# Design review: a minibinder against a bacterial luciferase domain-containing protein

The target is a bacterial luciferase domain-containing protein.

Target sequence: MTTRVDIPERSGERPSTGRPVHSQLDQNAPVEFHRELWRRMRALEGVTPGRSHVSLPQSLALHLGTEYASGPDSAYFAGTEFAHLHSANDGSLHVMLPPADAAEAIAKGWAEPHPMVAPGFLPPTAVMLYGPRDDDELAVVWRLIERSYAFARGELA

Starting binder sequence: MSEKEEEKEIIMEILIALIKYYMAYGADDDEELIEIMRILLKRFKELDEEGYINELLSRAGVF

Structure prediction before any mutation:
Amino acid sequence: MTTRVDIPERSGERPSTGRPVHSQLDQNAPVEFHRELWRRMRALEGVTPGRSHVSLPQSLALHLGTEYASGPDSAYFAGTEFAHLHSANDGSLHVMLPPADAAEAIAKGWAEPHPMVAPGFLPPTAVMLYGPRDDDELAVVWRLIERSYAFARGELA
Amino acid sequence: MSEKEEEKEIIMEILIALIKYYMAYGADDDEELIEIMRILLKRFKELDEEGYINELLSRAGVF
């Protein structure tokens, strides 16, 4: 029944993103929204905050306890890591989303594919979510993070 | 070290370098580079009985 998240279009132009570190270069989340995202993320049941297996040491990663991690392999970057939040100066995230949710988030301007999807190192479920700029955007980004969490728990299969 | 383990180690080092190159200088539409990466990744996976793909990504600095 919940085959696709219901979200509005993101307002304004798509943010610029960069390399070699996949990062959001403009329209960055104000620090208060970055802080609030992390507060919510680390409070999710069964989640252990920690370093990312795949991102910079500064990234704030969520690892799901093995007894909770009933999602498909495509729900995880590595081990049970399903999401990480970049540092405050960036404010974007990488998350794993069900394919329909990933496509919707991209189409509505909230996300872009992870660069490692094209060469096959990550599944097409891997996206960057742009950091939220206000309370309305925070609600949308959080809903997408909740979808990623449910995906990692095997609740959206 | 077996022949397969030696080949796997060599392919791993090539992939790490290609990932770093792709992230620094490549583009999402660089079809030739992407195809080379896909081919080598497929060979690595055939040799990688231990499932070291996570170590590969970590060493390359994928984000």

All structures and effects on binding are computed predictions, plausible but unmeasured.

## Mutant 1

Incorporating methionine in place of both Ile34 and Ile53 is predicted to leave the binder's affinity about the same. On helix 2, Met34 keeps contact with target Ala118 but loses Pro119, while Met53 on helix 3 only grazes target Phe121. Neither isoleucine seems essential. The starting design remains the parent.

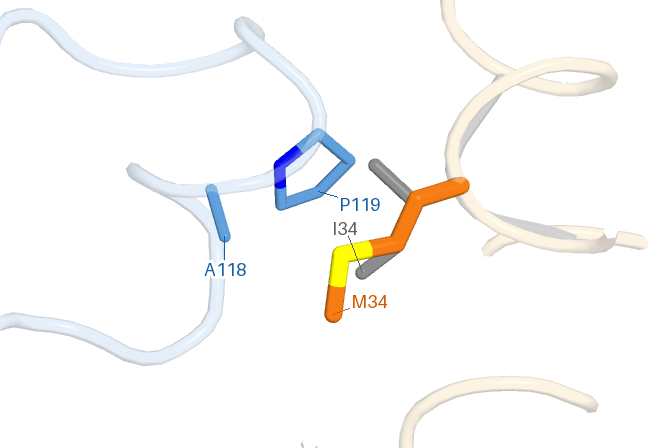
Methionine (orange) in place of Ile34 (gray), with target Ala118 and Pro119 (blue). Dashes in these pictures mark polar contacts in a single prediction; a bond that most other predictions lack is treated as absent in the text.

## Mutant 2

With leucine in place of Met37, methionine in place of Arg38 and lysine in place of Ser58, predicted binding appears unaffected. Leu37 preserves the hydrophobic contact with target Pro119 and Phe121. Met38 loses the hydrogen bond to the target's Ala118 backbone, a loss that Lys58 may offset by lying against target His53 and Val54.

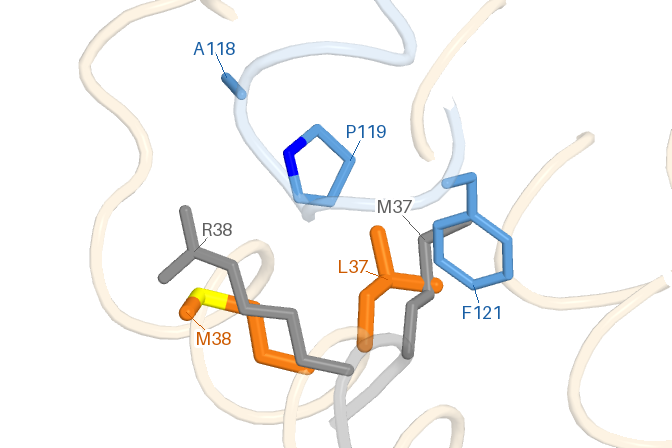
Leucine and methionine replacing Met37 and Arg38, with target Ala118, Pro119 and Phe121.

## Mutant 3

Our calculations indicate that glutamine in place of Ile19 and glycine in place of Met23 strongly disfavor complex formation. On helix 1, Met23 spans target Arg19, Pro20, Pro115 and Met116. Glycine gives up most of that packing and may loosen the helix. Gln19 still meets target Met116 and Phe121, but brings a polar amide to nonpolar partners.

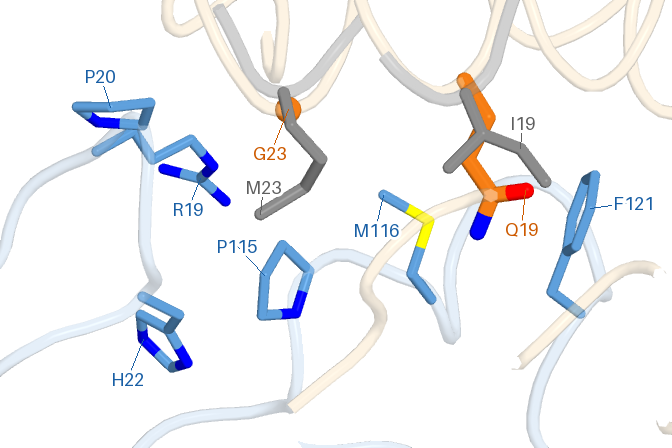
Glycine and glutamine replacing Met23 and Ile19, with target Arg19, Pro20, Met116 and Phe121.

## Mutant 4

Incorporating threonine in place of Arg38, glutamate in place of Leu57 and leucine in place of Phe63 is expected to reduce affinity sharply. Leu57 covers target Phe121 and Leu122, a greasy surface that charged glutamate scarcely reaches. The binder's last residue trades its hydrogen bonds with target His94 and His114 for one with Val54. Thr38 bonds to the target backbone at Pro119 instead of Ala118.

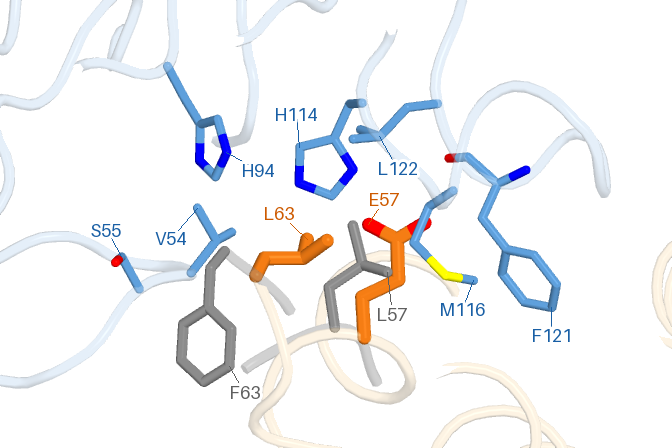
Leucine and glutamate replacing Phe63 and Leu57, with target Val54, His114, Phe121 and Leu122.

## Mutant 5

With leucine in place of Tyr22, isoleucine in place of Met23 and glutamate in place of Asp28, modelled binding appears diminished. Leu22 loses tyrosine's hydrogen bonds with target Arg19 and Pro115, retaining only contact with Pro119, and Ile23 reaches only target Pro20. Glu28 keeps the salt bridge to target Arg19, so the helix 1 mutations are the likelier cause.

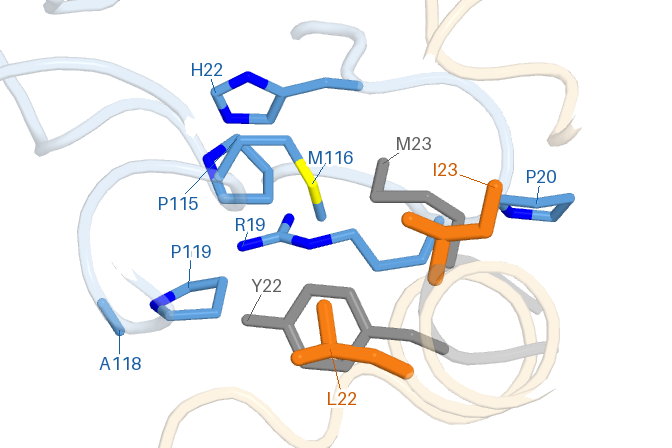
Leucine and isoleucine replacing Tyr22 and Met23, with target Arg19, Pro20, Pro115 and Pro119.

## Mutant 6

Our calculations indicate that asparagine in place of Leu41, valine in place of Lys45 and isoleucine in place of Val62 disfavor complex formation. Asn41 exchanges packing against target Gly120 for a hydrogen bond, which may not repay the cost of burying an amide. Val45 makes no lasting contact, and Ile62 still meets target Met116. Binder Asp28 also loses its salt bridge.

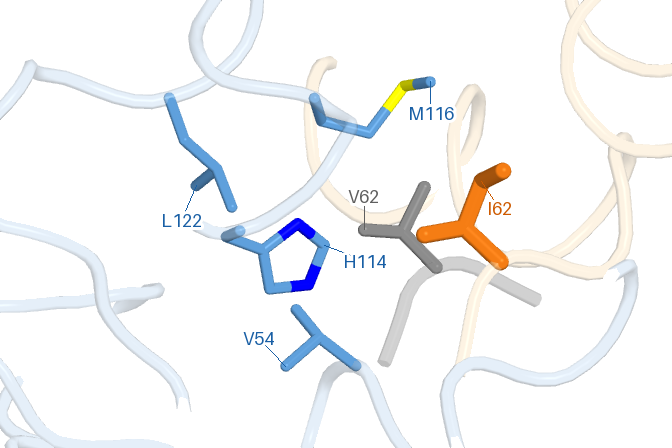
Isoleucine replacing Val62, with target Val54, His114, Met116 and Leu122.

## Mutant 7

Incorporating isoleucine in place of Tyr22, valine in place of Leu56 and tryptophan in place of Phe63 is predicted to reduce affinity greatly. Ile22 keeps none of tyrosine's contacts, and the shorter Val56 only brushes target Phe121. Trp63 rests against target Val54, Ser55 and His114 without the former hydrogen bonds. Any of these losses could contribute.

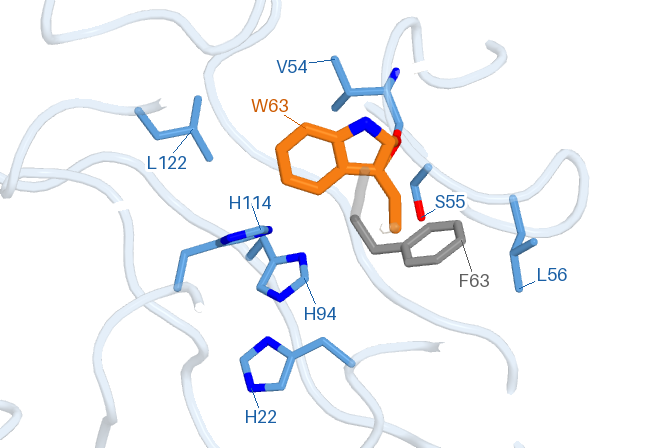
Tryptophan replacing Phe63, with target Val54, Ser55, His94 and His114.

## Mutant 8

With isoleucine in place of both Leu56 and Val62, computed binding appears essentially unchanged. Ile56, the same size as leucine, still reaches target Phe121. Ile62 leaves target Met116, and binder Tyr22 loses its hold on target Pro115. The contacts do not explain why these losses are tolerated.

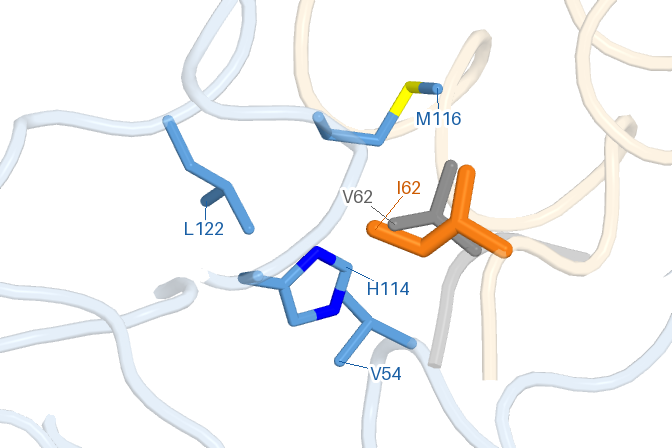
Isoleucine replacing Val62, with target Val54, His114, Met116 and Leu122.

## Mutant 9

Our calculations indicate that alanine in place of Ile19, glutamine in place of Arg38 and glutamate in place of Leu41 disfavor complex formation. Gln38 preserves arginine's contacts, pointing to the other two mutations. The small Ala19 no longer reaches target Met116, while Glu41 loses target Gly120 and sets a charge beside the Phe121 ring.

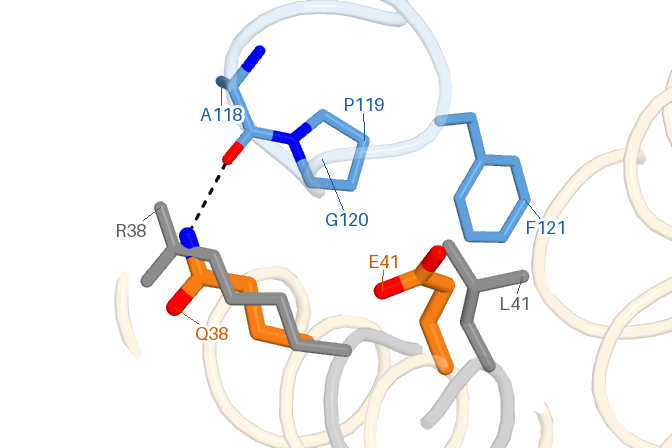
Glutamine and glutamate replacing Arg38 and Leu41, with target Ala118 through Phe121.

## Mutant 10

Incorporating phenylalanine in place of Glu9 and aspartate in place of Val62 is predicted to boost affinity. Residue 62 moves from target Met116 to target Leu56. Beside it, binder Phe63 leaves target Val21 and Ser55, pairs its backbone with Val54 and leans on His114. The rearranged tail may help, but although residue 9 has no stable contact before or after, its effect cannot be excluded. This mutant becomes the parent.

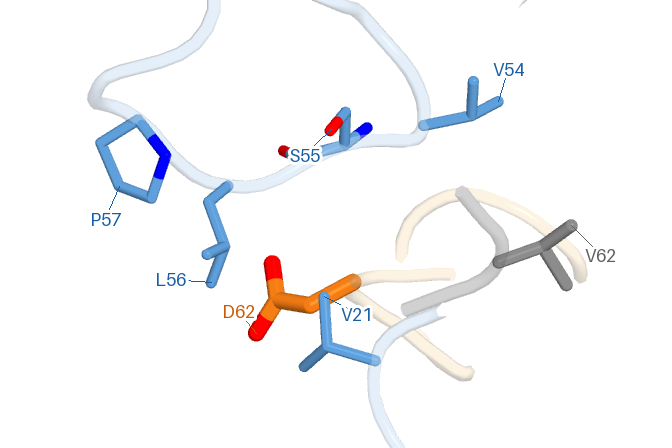
Aspartate replacing Val62, the old binder overlaid on the new pose, with target Val54, Ser55 and Leu56.

## Mutant 11

With phenylalanine in place of Ile19 and glutamine in place of Ser58, predicted binding appears diminished. Phe19 keeps target Met116 and Phe121 as partners, and Gln58 makes fuller contact with target His53. The ring may fit less comfortably, but the contacts give no clear reason.

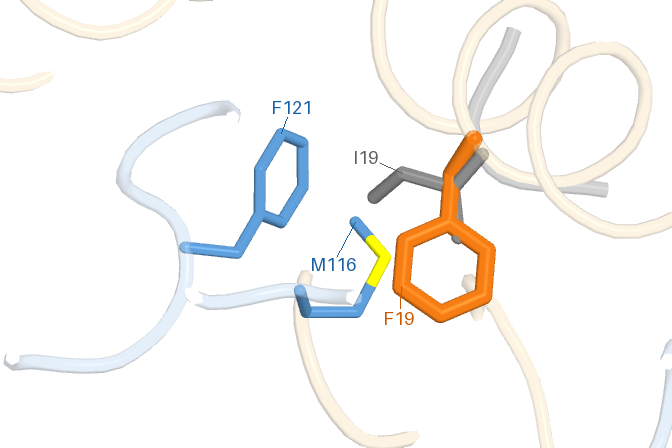
Phenylalanine replacing Ile19, with target Met116 and Phe121.

## Mutant 12

Our calculations indicate that glutamate in place of Ala24, asparagine in place of Tyr25 and valine in place of Asp62 are roughly neutral toward complex formation. Positions 24 and 25 remain peripheral. Val62 loses target Leu56, while binder Phe63 gains target Phe121. The parent is kept, but the result cautions against crediting Asp62 alone for the earlier gain.

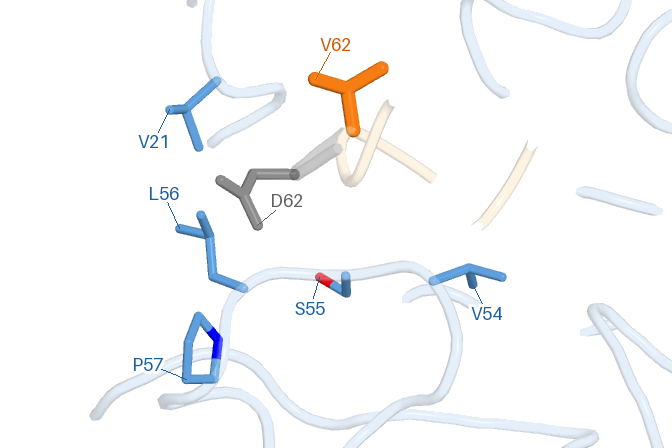
Valine replacing Asp62, with target Val54, Ser55 and Leu56.

## Mutant 13

Incorporating lysine in place of Glu6, leucine in place of Ile11 and phenylalanine in place of Ile53 is expected to boost affinity. In the parent, Ile53 has no lasting target contact, whereas the larger Phe53 reaches target Phe121. This aromatic pairing is a plausible cause, since positions 6 and 11 stay off the interface, but it is not tested alone. All three mutations carry forward into the new parent.

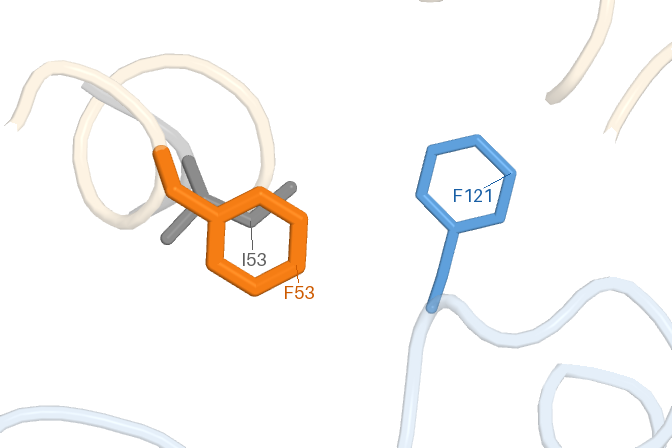
Phenylalanine replacing Ile53, with target Phe121.

## Mutant 14

With tryptophan in place of both Leu15 and Leu56, and isoleucine in place of Phe63, modelled binding appears greatly diminished. Trp15 stays against target Phe121, but Trp56 loses it, perhaps because two bulky indoles cannot fit there. Ile63 keeps its backbone bond to target Val54, yet loses packing against Val54 and Met116 and the hydrogen bond with His114.

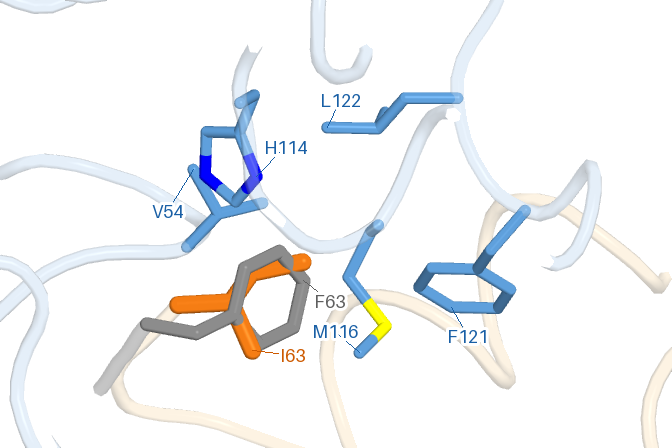
Isoleucine replacing Phe63, with target Val54, His114 and Met116.

## Mutant 15

Our calculations indicate that threonine in place of Met23 and valine in place of Leu57 strongly disfavor complex formation. Thr23 only skims target Arg19, Pro20 and Met116, and Val57 loses target Phe121. Both replacements are shorter and beta-branched, so they probably lack reach and suit a helix less well.

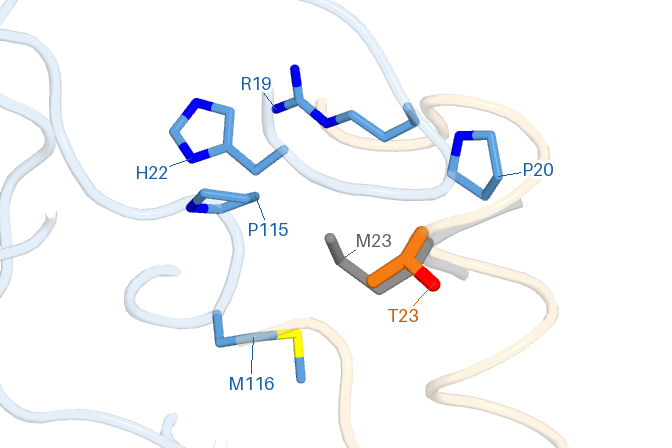
Threonine replacing Met23, with target Arg19, Pro20, Pro115 and Met116.

## Mutant 16

Incorporating isoleucine in place of both Met23 and Leu41 is predicted to reduce affinity sharply. Ile41 keeps leucine's partners and adds target Pro119. Ile23 loses target Arg19 and Pro115, suggesting that hydrophobicity alone cannot replace methionine's long, flexible chain. Binder Leu15 and Tyr22 also lose packing.

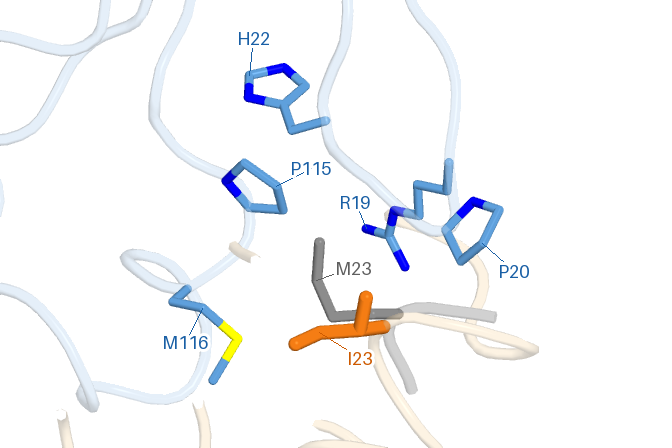
Isoleucine replacing Met23, with target Arg19, Pro20, Pro115 and Met116.

## What the predictions favor

The best design is mutant 13, predicted to bind far better than the start, with a confidently modelled interface. It carries Lys6, Phe9, Leu11, Phe53 and Asp62.

Final binder sequence: MSEKEKEKFILMEILIALIKYYMAYGADDDEELIEIMRILLKRFKELDEEGYFNELLSRAGDF

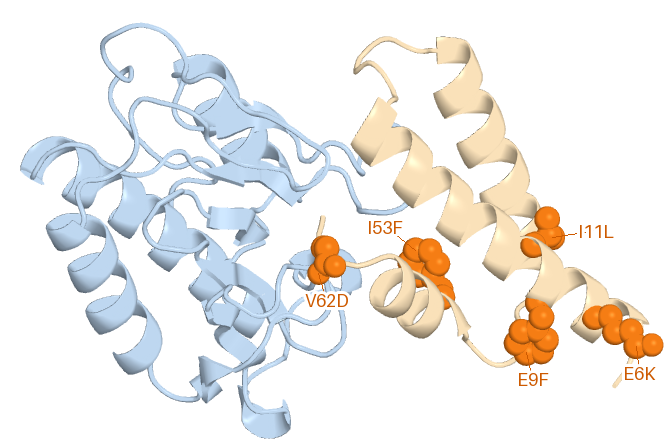
The final complex, with the target pale blue, the binder pale orange and mutated side chains as orange spheres.

The predictions favor a hydrophobic cradle around the target loop from Pro115 to Phe121. Binder Leu15, Ile19, Met37, Leu41, Phe53, Leu56 and Leu57 surround target Phe121. Leucine at 37 and isoleucine at 56 are tolerated, and an aromatic ring at 53 accompanies a gain.

Near target Arg19 and Pro115, they favor the binder's Tyr22, with its ring and hydroxyl, and the unbranched Met23, alongside an acidic residue at 28. In the tail they favor Phe63 against target Val54 and His114, while binder position 62 is more permissive.

The binder changes to avoid are shorter or branched replacements at 22 and 23, polar residues at 19, 41 and 57, marked size changes at 19, 56 and 57, and loss of Phe63. Every mutant combines mutations, so each of these preferences remains an inference.